# Shaping a minibinder against a Flavobacteriaceae histidine kinase

The surface covered by this binder lay along two helical stretches of a histidine kinase from Flavobacteriaceae. Both stretches displayed phenylalanines and leucines, flanked mainly by acidic side chains on the first and basic ones on the second.

Target sequence, possibly a single domain of the protein: MENNHTTLSRPRKIEKLHWHIQHWKSDLQFLEDEIIFVEQLLNSNIFESNKSGMSDKLEDYLTRLATFNDRKTKVRLLISKHENQLGTVMESTNDNVITDFHHRHDDLELEVLDCTDNFKSLKAEIFNFVSGILKNRKSNTD

Starting minibinder, 66 residues: MESEESEKEISRRKKKIDEKIERGFRSGEDDDDVLRFLLRIALDSDREIGRFILKFLAKLFRRIQR

Helix 2 of the binder ran mainly along the target's basic stretch, from K123 to K138, while helix 3 followed the other, from S26 to S44. Every structure and every effect on binding described here was computed, and none was measured. Each variant was built from and compared with the parent, meaning the best design up to that point. All mutations were in the binder.

## 1. L35E and L57Y

The variant combining L35E and L57Y was predicted to bind far worse and was discarded. In the parent, L35 on helix 2 rested against target L134, and L57 on helix 3 against target F37. The variant could not be placed reliably on the target, so its contacts were unknown. Putting a carboxylate against a leucine was a plausible cause, since shielding a charge from water is costly, but the bulkier tyrosine may also have contributed.

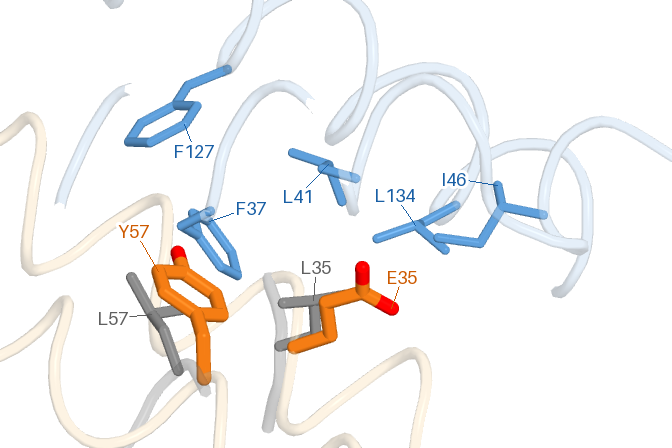
L35E and L57Y laid onto the parent's pose near target F37 and L134, with old side chains in gray, new ones in orange and target residues in blue. The close-ups each come from a single predicted structure, whose polar contacts are dashed; some don't hold up in repeat predictions, and the text doesn't count them.

## 2. A58K

A58K was predicted to boost binding, and this variant became the parent. The alanine on helix 3 had only grazed target F37, while the lysine lightly brushed both F37 and target D33. Its longer chain may have added some cover beside the ring, or brought a positive charge toward the acidic surface, though such faint contacts did not establish a cause.

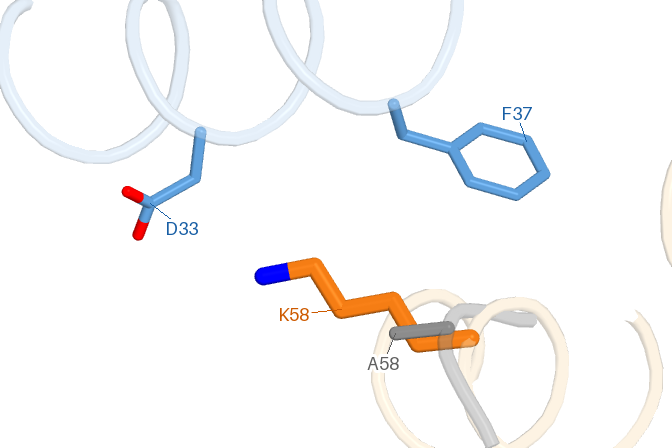
A58K beside target D33 and F37.

## 3. E2D, L39M and F61L

With E2D, L39M and F61L, the design was predicted to bind better, and all three were carried forward. Position 2, in a loop, had no lasting target contact in either form. On helix 2, M39 kept the leucine's contacts with target F127 and V130 and also reached S131. On helix 3, L61 stayed against target F37, Q40 and L41 but gave up the phenylalanine's contact with S44. Flexible methionine or compact leucine may have fitted the hydrophobic surface more comfortably, but neither was tested alone.

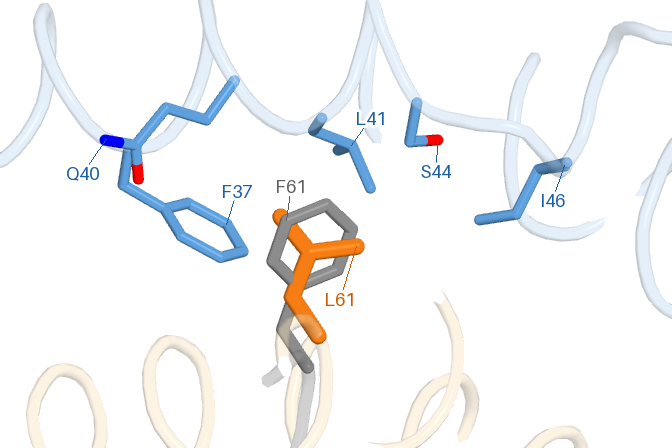
F61L among target F37, Q40, L41 and S44.

## 4. D30S and A42S

Together, D30S and A42S were predicted to boost binding, giving a new parent. Loop residue D30 had skimmed target K138, whereas S30 made no persistent contact. On helix 2, A42 had been in marginal contact with target K123 and F127, and S42 formed a hydrogen bond to K123. Serine adds a hydroxyl with little extra bulk, which makes that bond an attractive explanation, although the loop mutation could have mattered too.

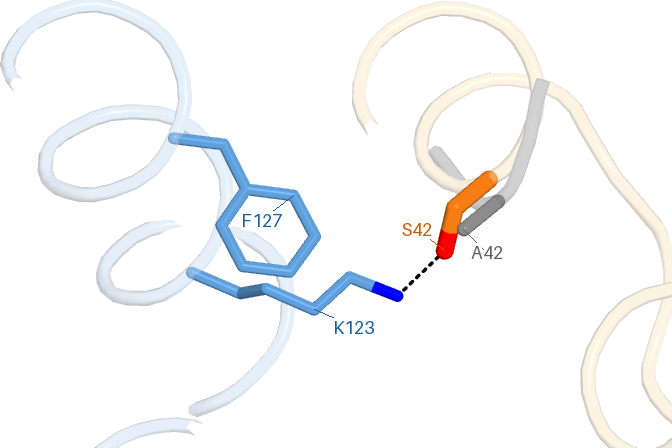
A42S next to target K123 and F127.

## 5. Q65N

Q65N left predicted binding about the same and was not adopted. Near the end of helix 3, the glutamine lay against target S44 and hydrogen-bonded to the backbone of N45. Asparagine, the same amide on a shorter arm, preserved both interactions and added a bond from its own backbone to N45. An extra hydrogen bond need not bring a net gain, because its partners must give up bonds to water.

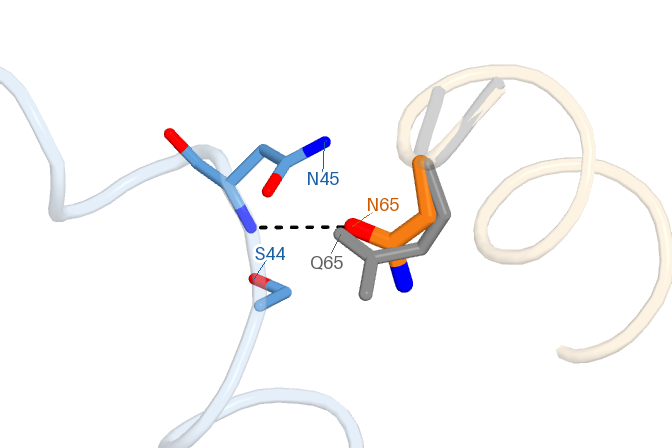
Q65N alongside target S44 and N45.

## 6. L54E

L54E was predicted to diminish binding, so the leucine stayed. From helix 3, L54 had nestled among target F30, D33, E34 and F37. The glutamate retained F30 and D33, lost E34 and F37, and placed its negative charge close to that of target D33. This single mutation suggested that the site favored a nonpolar side chain, able to span the two rings without repelling the neighboring acids.

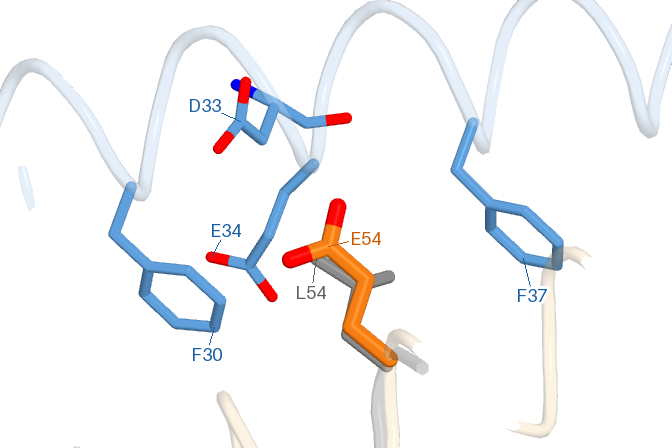
L54E amid target F30, D33, E34 and F37.

## 7. R36L, R51H and Q65R

A variant carrying R36L, R51H and Q65R was predicted to bind worse and was set aside. On helix 2, L36 still touched target S131, L134 and K135, and it removed a positive charge from beside K135, but it lacked the arginine's hydrogen bonds to S131. On helix 3, H51 remained against target F30 without the bonds R51 had made to S26. R65 stayed on target S44 and bonded to N45 through its own backbone. The lost arginine hydrogen bonds were a likely cost, though it could not be assigned to one position.

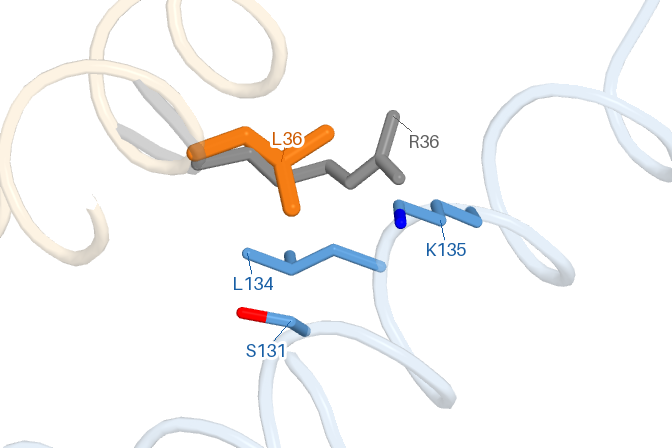
R36L facing target S131, L134 and K135.

## 8. M39F, L57F and Q65G

The combination of M39F, L57F and Q65G was predicted to diminish binding, and the parent was retained. Both rings kept the earlier contacts and reached further, F39 to target L41 and F57 to target F127. G65 lost the contact with target S44 but bonded to N45 through its backbone. Elsewhere, binder R36 lost its bond to the backbone of target S131, and binder L54 came away from target D33 and E34. The larger rings may have displaced their neighbors, and glycine may have loosened the helix end.

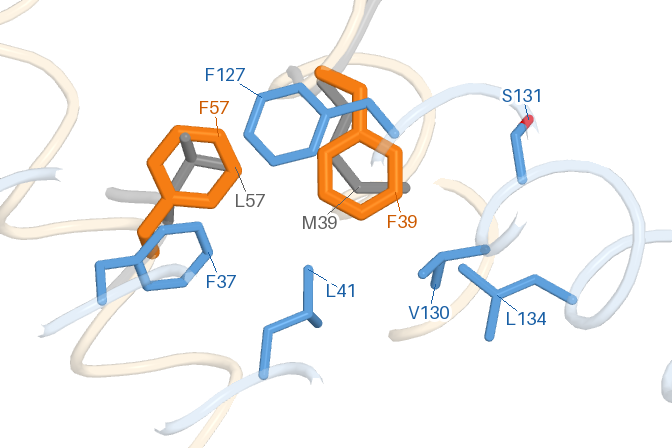
M39F and L57F near target F37, L41, F127, V130 and S131.

## 9. L43I, R51E and L57Y

After L43I, R51E and L57Y, the design was predicted to bind worse, and none of them was kept. On helix 2, I43 held on to target A124 and F127 but not K123. E51 still lay on target F30 but made no hydrogen bonds to S26, while Y57 touched target F127 as well as F37. Binder L54 lost target F30, and new contacts from binder S42, R47 and Q65 apparently did not compensate. As in variant 7, losing the S26 bonds accompanied a poorer prediction without being isolated as its cause.

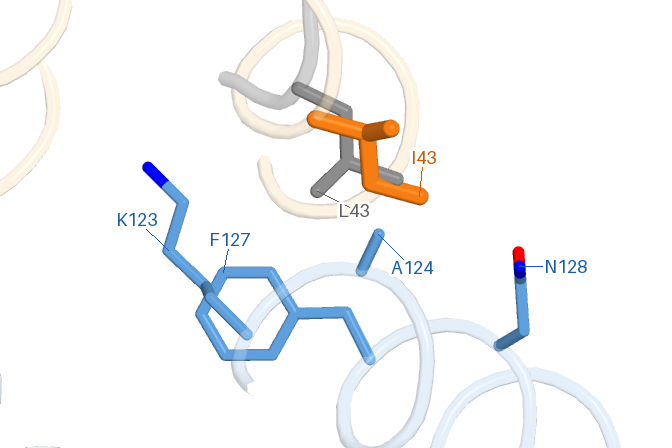
L43I beside target K123, A124, F127 and N128.

## 10. R47E and Q65N

Pairing R47E with Q65N made little difference to predicted binding, so the parent stood. R47 on helix 3 had formed a salt bridge with target D27. The glutamate instead put a like charge near D27 and leaned on target F30, while N65 behaved as in variant 5. Salt bridges open to water often contribute little, which could explain why reversing the charge was tolerated.

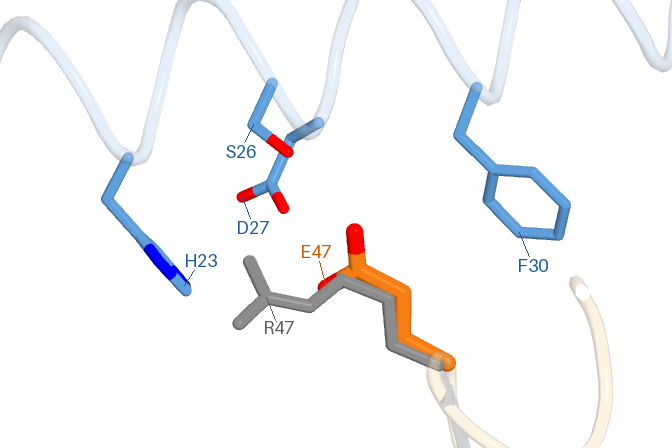
R47E near target H23, S26, D27 and F30.

## 11. D33E and Q65N

The variant with D33E and Q65N was predicted to bind about as well as the parent and did not replace it. The binder's D33, on helix 2, had lain against target K138 in a salt bridge, whereas the longer glutamate scarcely met that lysine. N65 again added a backbone bond to target N45, but binder I64 lost its own. This salt bridge at the edge of the interface also appeared dispensable.

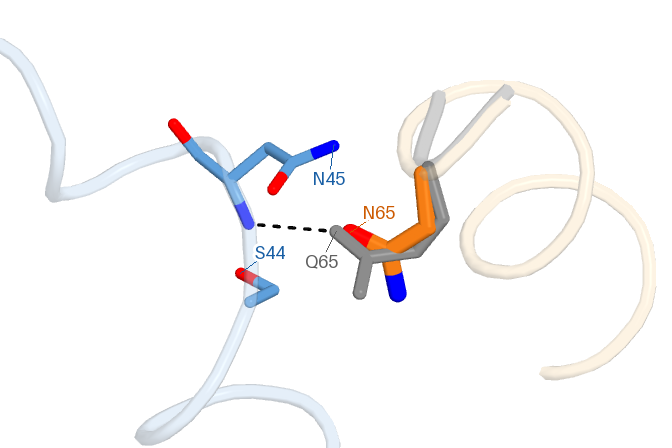
Q65N with target S44 and N45.

## 12. D32F and K58V

Predicted binding held roughly steady with D32F and K58V, and neither was taken forward. On helix 2, F32 kept the contact with target L134 and traded the aspartate's salt bridge to R137 for packing against that arginine. V58 settled on target F37, which the lysine had only brushed. Nonpolar contact may have stood in for charge at both positions, or a gain at one may have masked a loss at the other.

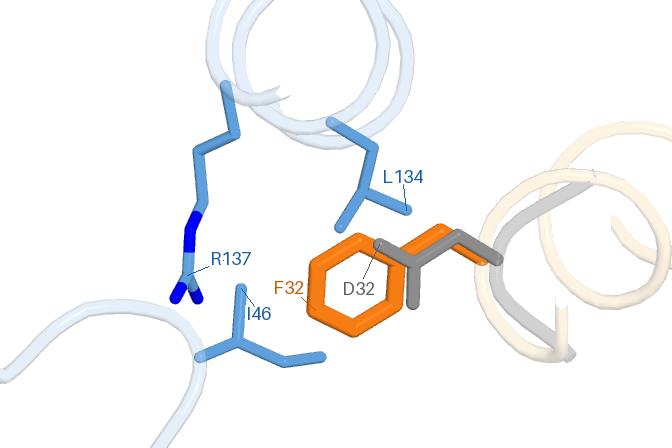
D32F near target I46, L134 and R137.

## 13. R36L, R47M and L61M

Introducing R36L, R47M and L61M was predicted to diminish binding, leaving the parent in place. L36 again lacked the hydrogen bonds to target S131. M47 exchanged its predecessor's salt bridge for packing against target D27, F30 and T116, and M61 met the same residues as the leucine. Binder Q65 also lost its bond to the backbone of target N45. Because R36L was shared with variant 7, it was a reasonable suspect, though other mutations accompanied it both times.

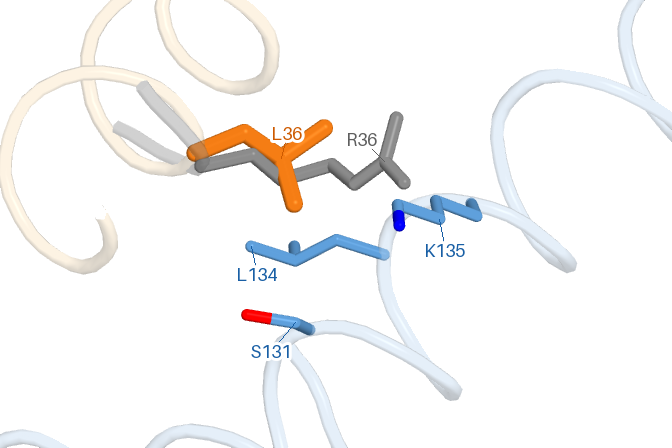
R36L alongside target S131, L134 and K135.

## 14. L35V, S42L and L54T

L35V, S42L and L54T produced a variant that was predicted to bind worse and was dropped. V35 still reached target L134. L42 lay against target F30 and F127 but had no hydroxyl to bond with K123, and the short T54 only skimmed target F30, D33, E34 and F37. Binder R47 and K58 gained some packing, while I64 lost its bond to target N45. Thinner contact at position 54 echoed variant 6, although the lost serine bond, or the lower helix propensity of valine and threonine, could also have contributed.

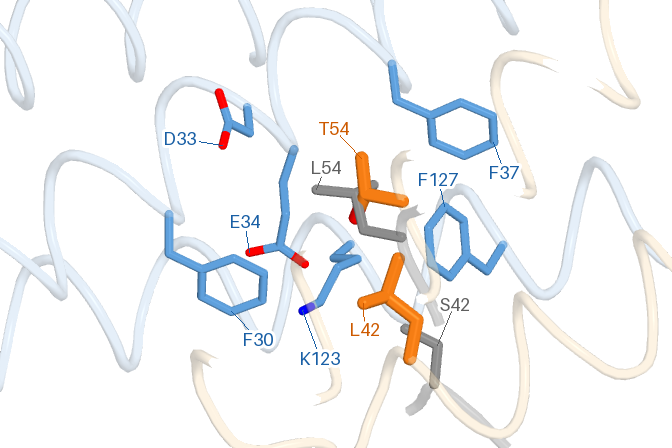
L54T and S42L among target F30, D33, E34, F37, K123 and F127.

## 15. M39A, R47N and R51Y

As a group, M39A, R47N and R51Y were predicted to diminish binding and were not retained. A39 reached target F127 but fell short of V130 and S131. N47 hydrogen-bonded to target D27 and touched F30, while Y51 bonded to target D33 and the backbone of F30 in place of S26. Binder S42 lost its bond to target K123, binder L54 lost target F30, and contacts shifted at the end of helix 3. The new polar interactions seemed insufficient to repay these losses.

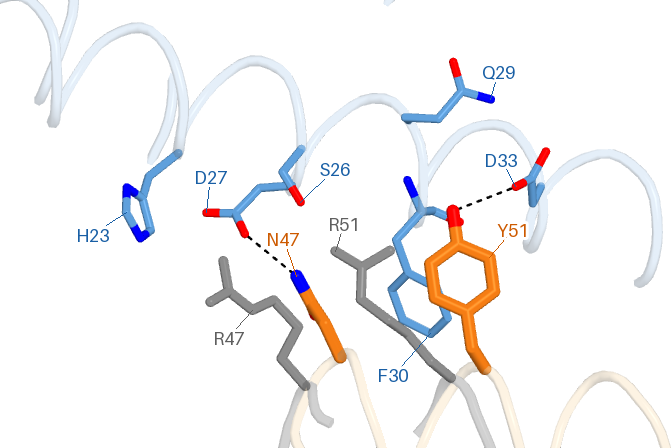
R51Y and R47N near target S26, D27, F30 and D33.

## 16. R47E

On its own, R47E was predicted to leave binding essentially unchanged, and the parent kept its arginine. As in variant 10, the salt bridge to target D27 gave way to neighboring like charges and a contact with target F30. With no second mutation involved, this was clearer evidence that the bridge either added little or was offset by the new packing.

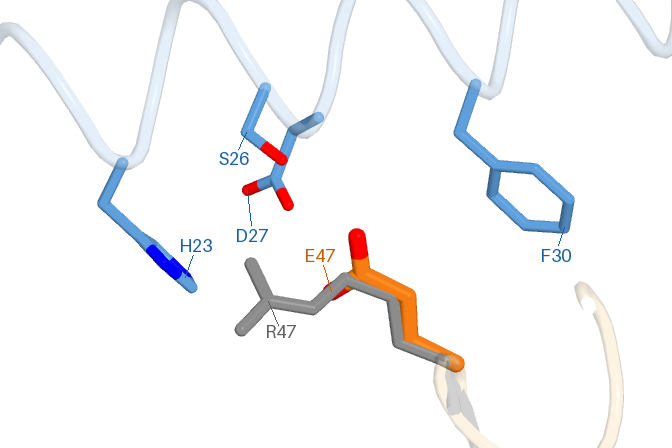
R47E facing target D27 and F30.

## 17. S3D

S3D had no appreciable effect on predicted binding and was not carried forward. Neither the serine nor the aspartate at this helix 1 position made sustained contact with the target, consistent with a site away from the interface.

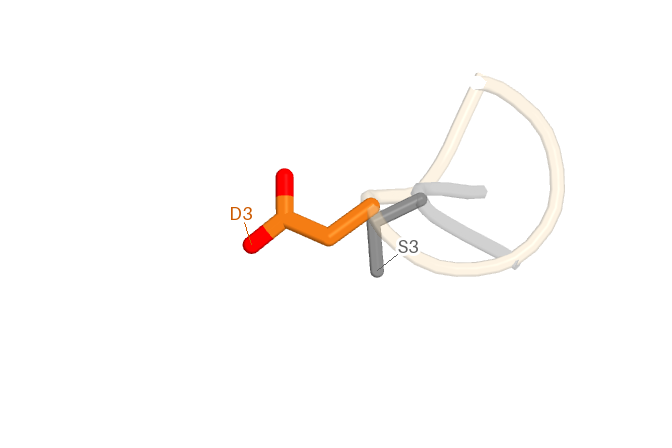
S3D on the binder, with no target residue near enough to be drawn.

## 18. G50V and L61M

With G50V and L61M, both on helix 3, the design was predicted to bind worse, and the parent remained. V50 pressed against target F30, which the glycine had hardly touched. M61 kept target F37 and L41 but lost Q40. Valine may have crowded the ring and hindered a close approach of the helix, or methionine, also present in variant 13, may have fitted less well than leucine. The contacts did not distinguish these possibilities.

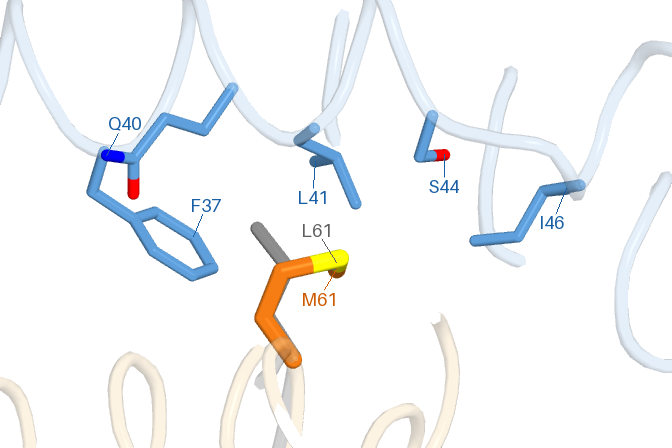
L61M among target F37, Q40 and L41.

## The resulting design

The best design overall was variant 4, which carried E2D, D30S, L39M, A42S, A58K and F61L. It was predicted to bind far better than the starting design, and its interface was modelled with confidence.

Final sequence: MDSEESEKEISRRKKKIDEKIERGFRSGESDDDVLRFLMRISLDSDREIGRFILKFLKKLLRRIQR

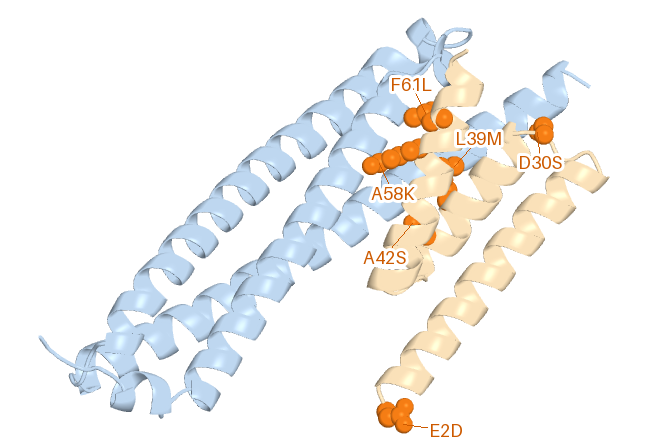
The whole final complex, with the target in pale blue, the binder in pale orange and side chains that differ from the start as orange spheres.

## What this target wants from a binder

The predictions favored medium-sized nonpolar side chains across the target's hydrophobic surface. On helix 3, L54 spanned target F30 and F37, with L57 and L61 also covering F37. On helix 2, L35 met target L134, while M39 and L43 covered target F127. The case for L54 was the most direct, since the others changed only in combinations. At binder position 58, lysine was favored over alanine, and valine appeared tolerable.

Around this core, the favored designs kept hydrogen bonds from binder R36, S42 and R51 to target S131, K123 and S26, respectively, although none was tested in isolation. The salt bridges from binder positions 32, 33 and 47 appeared replaceable, and position 65 accepted either amide side chain.

The predictions argued against an acid at binder position 54 and, less directly, at 35. They also disfavored combinations that shortened the side chains at 39 or 54, placed aromatic rings at 39 or 57, added bulk at 42 or 50, or put methionine at 61. Several of those variants gained contacts at the mutated site while losing them nearby, so the predictions favored side chains that fitted without disturbing the rest of the interface.